Designing a minibinder against peptidoglycan recognition protein 9

The target is peptidoglycan recognition protein 9 from Deltocephalinae, or possibly one domain of it.

Target sequence: MEPEDAHELAEDVDLITREEWGAVEPRDAKIIKLPAFHVIFTYCTDAELRKWPLCKTQEECSKTMQDMQKYYMEEENIRDIPYNFVVGGDGRMYEGRGWYLRPAKNKNWTCIYGTSIEIAYMGDHHAKRPHKKMWRAAWDFIVFAVMNNLLARDYEFIENYDQERLDAIQRTKPWYKQYYHYMGV

The site centres on a target helix bearing Trp135, Trp139, Val143, Val146 and Met147. The N-terminal segment around Leu9 lies to one side and a strand carrying Phe157 and Glu159 to another, with charged residues scattered among them. The binder is a 71-residue miniprotein that lays two helices across this surface.

Starting binder sequence: METKKEKKEKKEIRKILKFFIKLKKKVLDELVEEYWSVLSKNSLKSYLIAQQIGKTINFIIDLLEIYKKNA

A model of the two together, with the target as the first chain:
Amino acid sequence: MEPEDAHELAEDVDLITREEWGAVEPRDAKIIKLPAFHVIFTYCTDAELRKWPLCKTQEECSKTMQDMQKYYMEEENIRDIPYNFVVGGDGRMYEGRGWYLRPAKNKNWTCIYGTSIEIAYMGDHHAKRPHKKMWRAAWDFIVFAVMNNLLARDYEFIENYDQERLDAIQRTKPWYKQYYHYMGV
Amino acid sequence: METKKEKKEKKEIRKILKFFIKLKKKVLDELVEEYWSVLSKNSLKSYLIAQQIGKTINFIIDLLEIYKKNA
């Protein structure tokens, strides 16, 4: 595949790694068993995401990632930034906990975190939807993830911790629970 | 070993697949915009559009898998 085609077709995603944005090492975290079966998108209900101005460059977004990580580790006593990935206002993906470590934002949802990836959009989206380059980056990342067996092909997505959506998924796909119970998740 | 004819056929197949992948990504864009326009206004309609988004993504994935087989 030509490099230009790989980027255009979302085969080679633009992911800013922990090293690239200057993450500190996490203290401890529980693992995800891949492939994941749930994607949680967070963009309009998380007050902490609204604290920082929407970044517009890789330098600004990297600084915001550092500030967010520091905030969660020091003020919330969470072992790392709680999201697996974060979408910057520059349309780039930023690696939080990555593919292998569970999200940690909402303790009431630990029952599915062993099968979940959380993707957060930087900025305040209460009154204004994420910009097209941001949500396009997130959906291109989903395509990449399914192609590489990081997400199951029949994955489900949940926005802003919508409990009715989770309940509906669990009614129609109870085998996820049985599968991960057997694997000790 | 691939023949010269087989290499040309694969290149034509990849060109056609690239066109349809781009077309389906435009459909995805329209679905996401429609989804946002009805979110918090019509929960049934937003749910149905979310299902269409998932199906469109799966179709794009099918095309990408064929594209990789012809790389």

All structures and binding outcomes here are computed, not measured. Each mutant carries one or more replacements in the binder and is compared with the incumbent, the best design up to that point.

The W36K/I60H/I61M/L64W mutant should bind far less avidly than the incumbent, here the starting design. In the incumbent, binder Trp36 rests on target Tyr43, Arg129 and Pro130, while binder Ile60, Ile61 and Leu64 face the largely nonpolar area around target Val143, Val146, Met147 and Leu9. The mutant has no reliable modelled pose. Added polarity and bulk may spoil the fit, but no single replacement can be blamed.

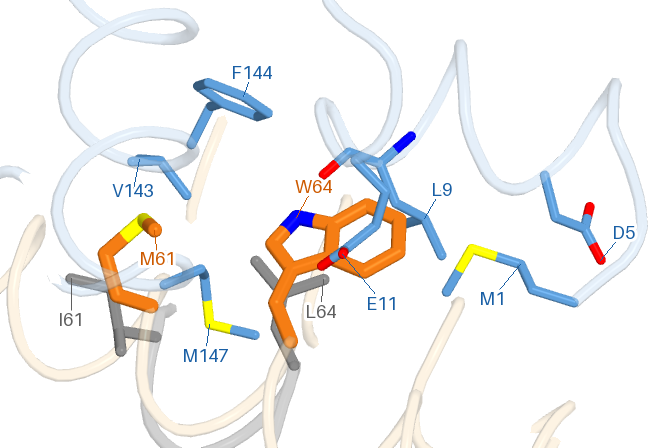
I61M and L64W are laid onto the earlier pose near target Leu9, Val143 and Met147, with old side chains gray, new ones orange and target residues blue. The close-ups each come from a single predicted structure, whose polar contacts are dashed; the text follows the consensus of the predictions, so the two can differ.

Judged against the incumbent, I21D/I57T/L64F/Y67K confers diminished predicted binding. Binder Ile21, Leu64 and Tyr67 all lie against target Leu9, and binder Ile57 against target Trp139. The mutant cannot be placed with confidence. Surrounding a leucine with new charges and a rigid ring could plausibly undo that hydrophobic cluster.

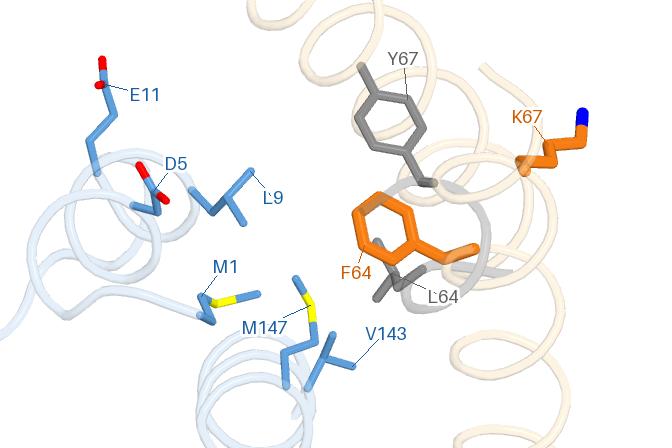
L64F and Y67K are shown with target Asp5, Leu9 and Met147.

The sequence containing K22R/G54T/Y67H is predicted to bind more tightly, and it becomes the incumbent. Binder Arg22 keeps the lysine's salt bridge to target Glu8 and also packs against it. Thr54 supplies a side chain where glycine had none, reaching target Tyr155. His67 stays on target Leu9 but gives up the tyrosine's contact with Met1 and hydrogen bond to Asp5. Binder Tyr35, Leu39 and Tyr47 also gain contacts, with target Phe157, Glu159 and Arg165 respectively, so broader packing may explain the improvement.

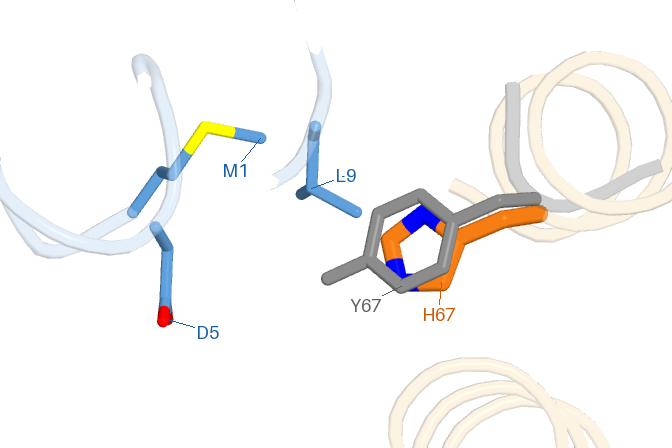
Y67H is shown beside target Met1, Asp5 and Leu9.

Should D29N/I57E/I60V be adopted, the target is expected to be held more weakly. Binder Asn29 lacks the aspartate's salt bridges to target Lys132 and Arg136. Glu57 stays on target Trp139 and hydrogen bonds to Tyr155, but loses Val143 and brings a charge into nonpolar surroundings. Val60 no longer makes even the isoleucine's glancing contact with target Val143.

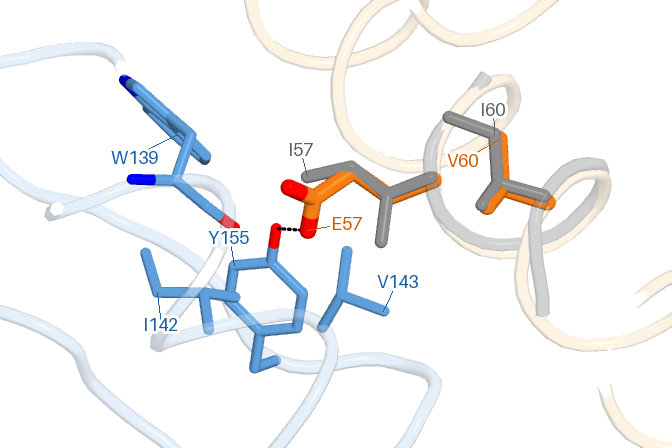
I57E and I60V are shown near target Trp139, Val143 and Tyr155.

Applied alone, D29N is predicted to be detrimental to binding. Asparagine is about the size of aspartate and still rests on target Trp135, but being neutral it forms neither salt bridge, to target Lys132 or Arg136. This isolated replacement suggests that the negative charge at binder position 29 matters.

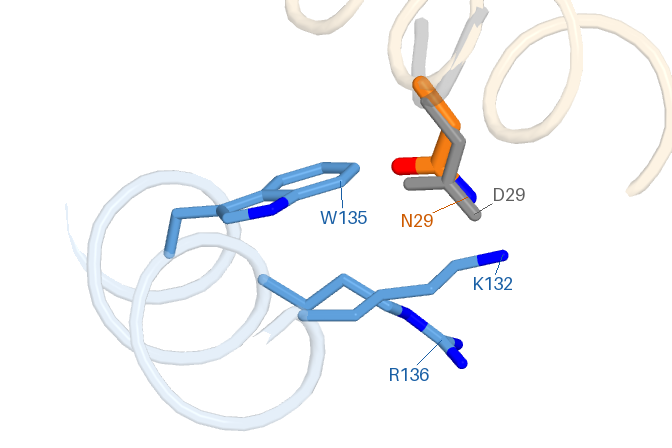
D29N is shown with target Lys132, Trp135 and Arg136.

The I21L/L39G/Y47L/H67F mutant should bind less avidly than the incumbent. Binder Leu21 sits more firmly on target Leu9 than the isoleucine does, but the other positions lose ground. Gly39 has no side chain to meet target Glu159, Leu47 only grazes target Arg165, and Phe67 leaves target Leu9 to brush Ala6. These losses probably outweigh the gain, and glycine may also destabilize its helix.

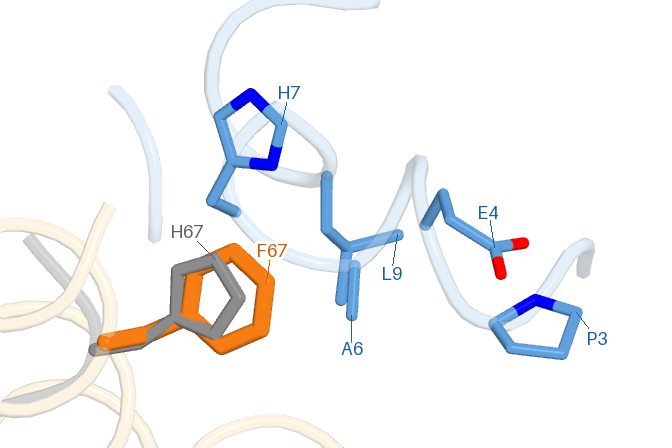
H67F is shown near target Ala6, His7 and Leu9.

Judged against the incumbent, W36L confers essentially no change in predicted binding, and it is not kept. Binder Leu36 retains target Arg129 and trades Pro130 for Trp135, so a smaller hydrophobic side chain seems adequate here. Elsewhere, binder Ile61 gains target Val143, Tyr47 loses target Arg165, and Asp29 loses its bridge to target Lys132. That last change hints that target Arg136 is the aspartate's more important partner.

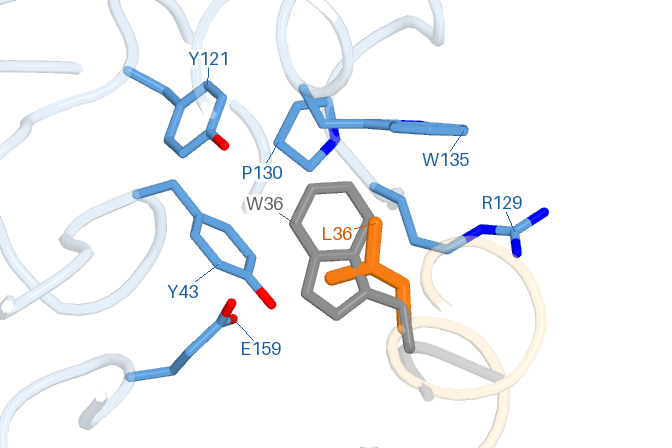
W36L is shown among target Arg129, Pro130 and Trp135.

The sequence containing K18R/K25I/A50G is expected to bind more loosely. Binder Arg18 packs against target Pro3 and Asp5 but lacks the lysine's salt bridge to Asp5. Ile25 reaches target Leu9, yet its hydrocarbon side chain cannot hydrogen bond to the backbone of target Glu8 as the lysine does. Gly50 hardly reaches target Phe157, on which the alanine rests. Binder Glu65 and His67 also lose packing, so the cost may be spread over several places.

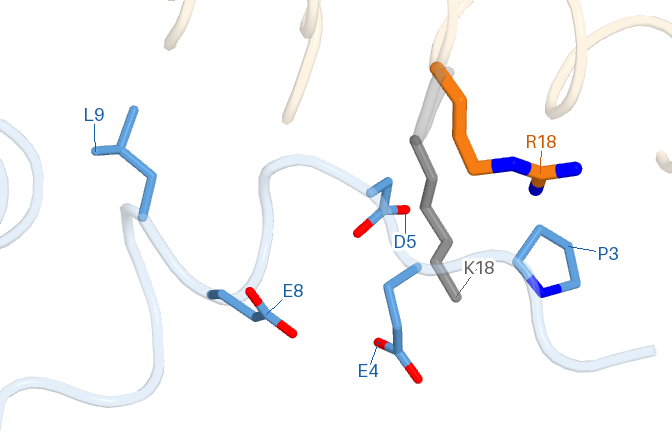
K18R is shown beside target Pro3, Asp5 and Glu8.

Should E33D/Y35I/L64Y be adopted, the target is predicted to be held far more weakly. In the incumbent, binder Glu33 lies against target Trp135, Tyr35 across target Phe157 and Glu159, and Leu64 between target Leu9 and Met147. No dependable pose emerges for the mutant. Shorter side chains at 33 and 35 may fall short of their partners, while a tyrosine at 64 may crowd its own.

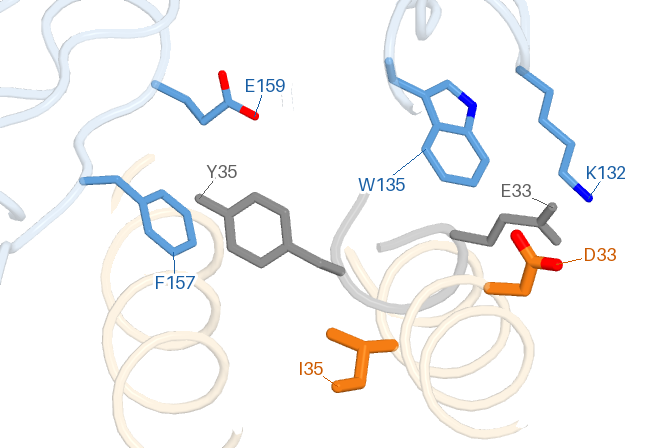
E33D and Y35I are laid onto the earlier pose near target Trp135, Phe157 and Glu159.

Applied to this binder, R22P/I53E/T54M/L64K is predicted to be detrimental. Binder Pro22 forfeits the salt bridge to target Glu8 and probably distorts the first helix, where Lys18 and Lys25 also lose polar contacts. Glu53 only skims target Trp139, whereas the isoleucine packs on both Trp139 and Phe157. Met54 adds contact with target Phe157, and Lys64 leaves target Leu9 while gaining Val143 and a salt bridge to Asp12, but these gains apparently do not compensate.

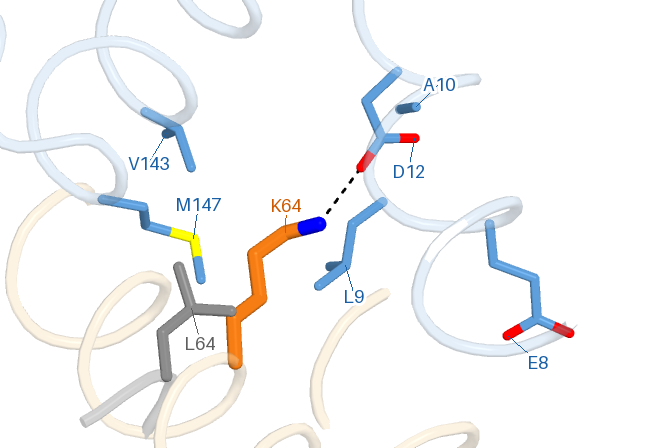
L64K is shown with target Leu9, Asp12, Val143 and Met147.

The K10R/K26A/A50S/A71R mutant should bind more avidly than the incumbent, and it takes its place. Binder positions 10 and 26 make no lasting contact with the target before or after, and Ser50 rests on target Phe157 just as alanine does. The new interaction is at the binder's C-terminus, where the long, positive Arg71 forms a salt bridge to target Glu11. It is the most visible explanation, although it is not tested alone.

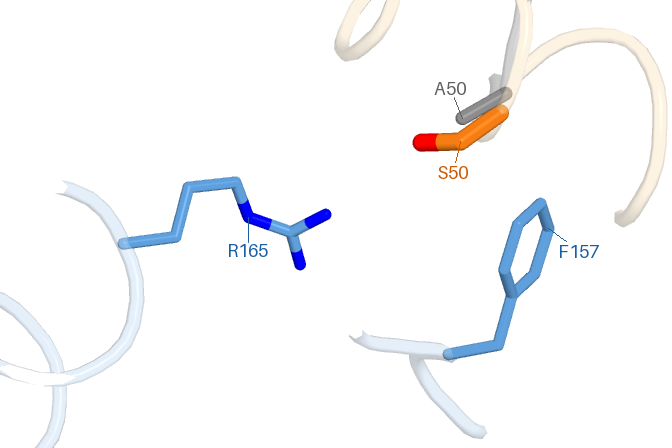
A50S is shown near target Phe157 and Arg165.

Judged against the incumbent, L28K/I57L/L64V/R71L confers greatly diminished predicted binding. The mutant has no trustworthy pose, so only the old contacts can guide us. Binder Leu71 cannot reproduce the salt bridge to target Glu11, and Lys28 puts a charge where leucine skirts target Trp139. Leu57 and Val64 remain hydrophobic, but they reshape side chains that fit against target Trp139 and Val143, and Leu9 and Met147, respectively.

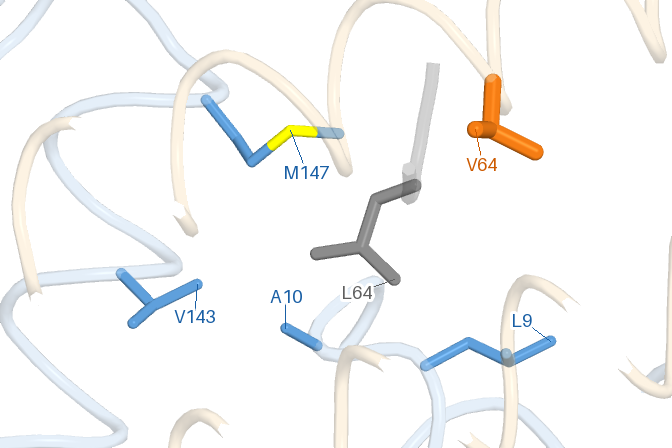
L64V is laid onto the earlier pose near target Leu9, Val143 and Met147.

The sequence containing I61V alone is predicted to bind much more tightly, and it becomes the incumbent. Binder Val61 touches the same target residues as the isoleucine, Val146 and Met147, so its own contacts do not explain the gain. Its neighbours shift, however: binder Ile60 now packs on target Val143, Ile57 trades target Trp139 for Ile142, and Ile21 settles on target Leu9. Removing one methyl group may let the helices seat more snugly.

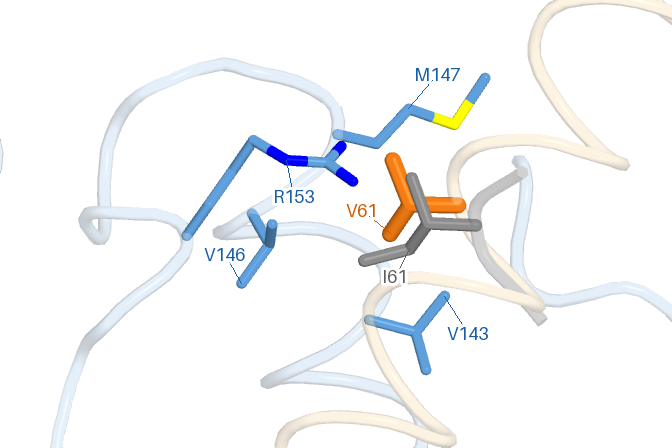
I61V is shown with target Val143, Val146 and Met147.

Should I21W/R22W/I57P/L64Y be adopted, the target is expected to be held far more weakly. The modelled pose is again unreliable. Large rings replace binder Ile21 and Leu64, both fitted against target Leu9, and Trp22 cannot form a salt bridge to target Glu8. Proline at 57 is likely to bend the second helix just where the isoleucine meets target Ile142, Val143 and Val146.

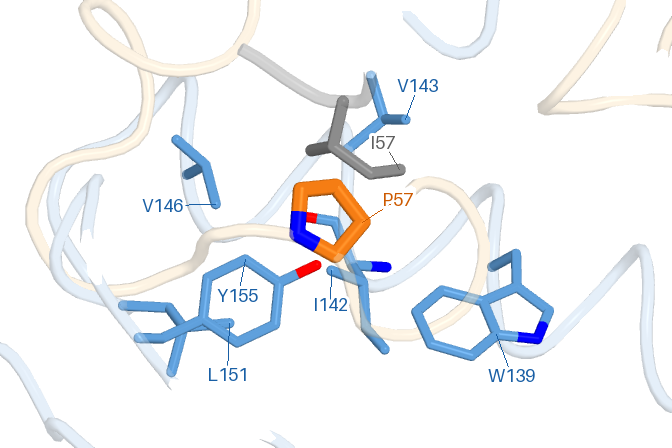
I57P is laid onto the earlier pose near target Ile142, Val143 and Val146.

Applied to this binder, K25N/V32F/W36Y/K68T is predicted to be highly detrimental. Binder Asn25 keeps the hydrogen bond to the backbone of target Glu8, but exchanges the salt bridge to Asp140 for a hydrogen bond to Arg136. Phe32 retains target Trp135 and Trp139, Tyr36 keeps the tryptophan's partners, and Thr68 loses only a faint touch on target Met147. Binder Tyr35 and Ile60 shed some packing while new polar contacts appear elsewhere. These modest changes do not account for so large a drop.

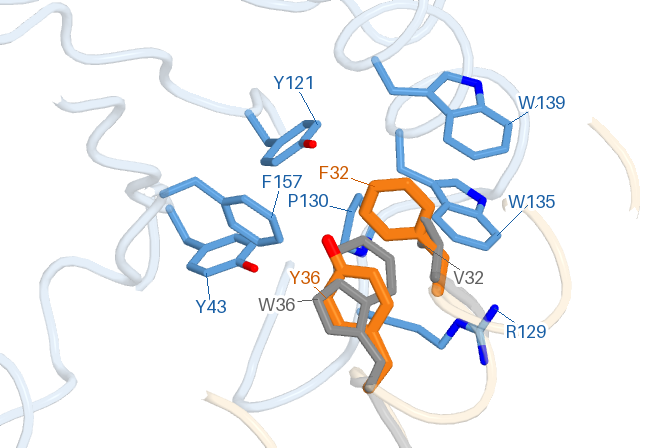
W36Y and V32F are shown near target Arg129, Pro130, Trp135 and Trp139.

The W36Y/T54E/N58E/L64V mutant should bind less avidly than the incumbent. Binder Tyr36 adds hydrogen bonds to target Tyr121 and Trp139, and Glu54 reaches target Phe157 as well as Tyr155. However, Glu58 loses the asparagine's hydrogen bond to the backbone of target Arg153 and forms no salt bridge in return, while the shorter Val64 loses target Glu11. The bridge from binder Lys25 to target Asp140 also disappears. New contacts evidently need not outweigh those they displace.

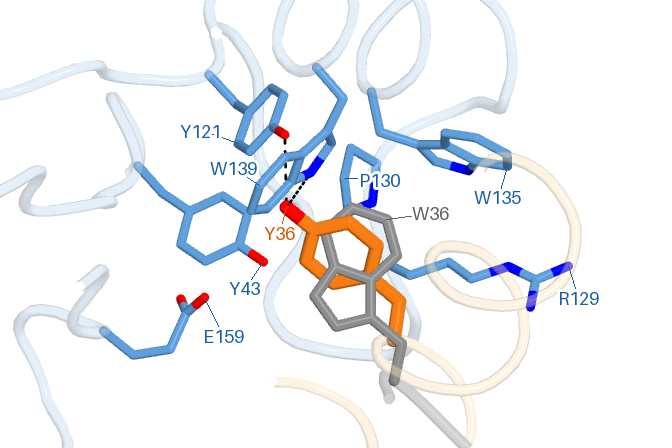
W36Y is shown among target Tyr121, Arg129, Trp135 and Trp139.

Judged against the incumbent, I21F/V32W/W36L/L39Y confers diminished predicted binding. Binder Trp32 extends beyond the valine's partners to target Phe41 and Phe157, and Tyr39 stays on target Glu159. Leu36 keeps only target Arg129, and Phe21 loses target Leu9, while binder Lys25 releases the backbone of target Glu8. Since W36L alone is neutral in an earlier incumbent, suspicion falls more on the bulky newcomers or on the combination.

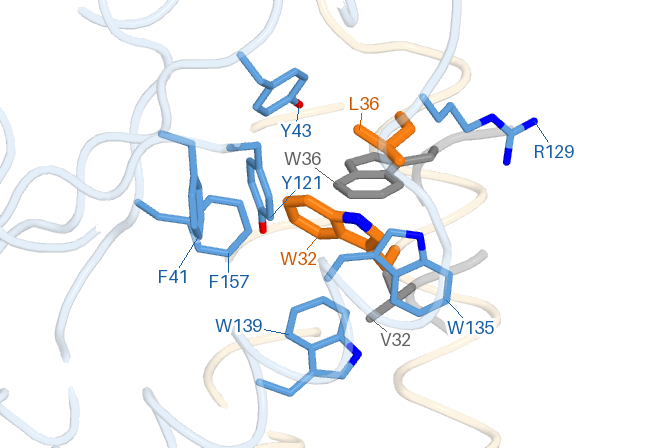
W36L and V32W are shown near target Phe41, Arg129, Trp135 and Trp139.

The sequence containing H67Y is predicted to bind with about unchanged tightness, so the incumbent stays. The restored binder tyrosine packs on target Leu9 but lacks the histidine's hydrogen bond to Glu11. Binder Leu64 also loses target Glu11, while Ile57 regains target Trp139. Either polar ring seems acceptable, which suggests that the earlier gain from K22R/G54T/Y67H owes more to its other replacements.

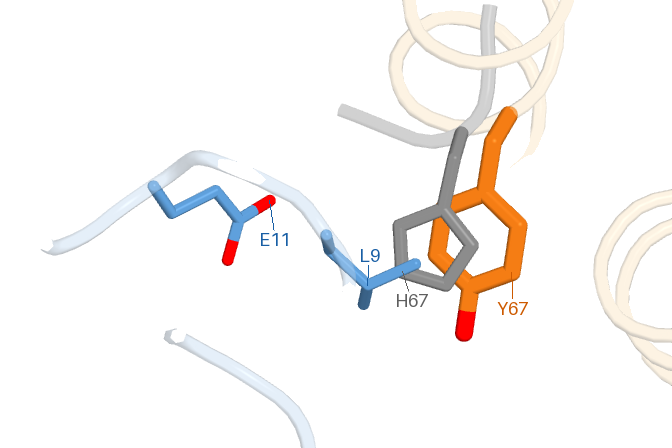
H67Y is shown beside target Leu9 and Glu11.

The best design overall is the incumbent established by I61V, carrying K10R/K22R/K26A/A50S/G54T/I61V/Y67H/A71R relative to the start. Its interface is modelled with confidence, and its predicted binding is far stronger than the starting design's.

Final binder sequence: METKKEKKERKEIRKILKFFIRLKKAVLDELVEEYWSVLSKNSLKSYLISQQITKTINFIVDLLEIHKKNR

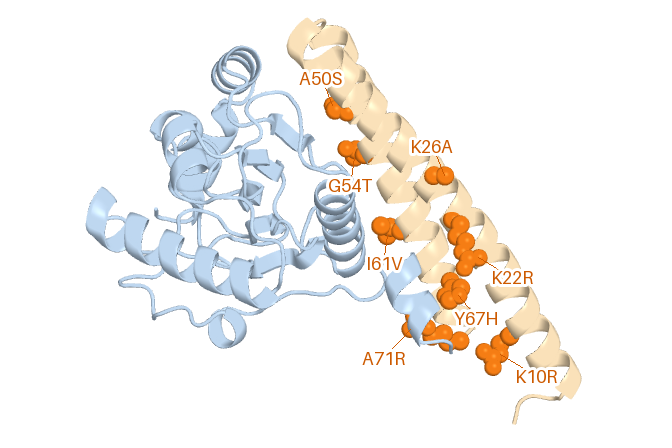
The whole final complex is shown with the target pale blue, the binder pale orange and side chains that differ from the start as orange spheres.

For this target, the predictions favor a compact hydrophobic core. Binder Ile57, Ile60, Val61 and Leu64 cover the target's nonpolar patch from Ile142 to Met147, with Leu64 and Ile21 also meeting target Leu9. Valine over isoleucine at 61 is the clearest single gain. Binder Val32 and Ile53 cover target Trp135, Trp139 and Phe157 between them, supported by Tyr35, a small residue at 50 and Thr54 on target Tyr155. There is latitude at binder position 36, for tryptophan or leucine, and at 67, for histidine or tyrosine.

Around the core, the predictions favor complementary charges. The best supported is binder Asp29 facing target Arg136. The final design also sets Lys18, Arg22, Lys25 and Arg71 against target Asp5, Glu8, Asp140 and Glu11 respectively, and Glu33 and Asp62 against target Arg129 and Arg153, with binder Asn58 bonded to the backbone of Arg153. The predictions argue against neutralizing position 29 and, less directly, against charges in the core, new prolines or glycines in the helices, and large rings at 21, 32 or 64. Every mutant that replaces Leu64 fares worse, though always in company with other replacements, so keeping that leucine is the cautious choice.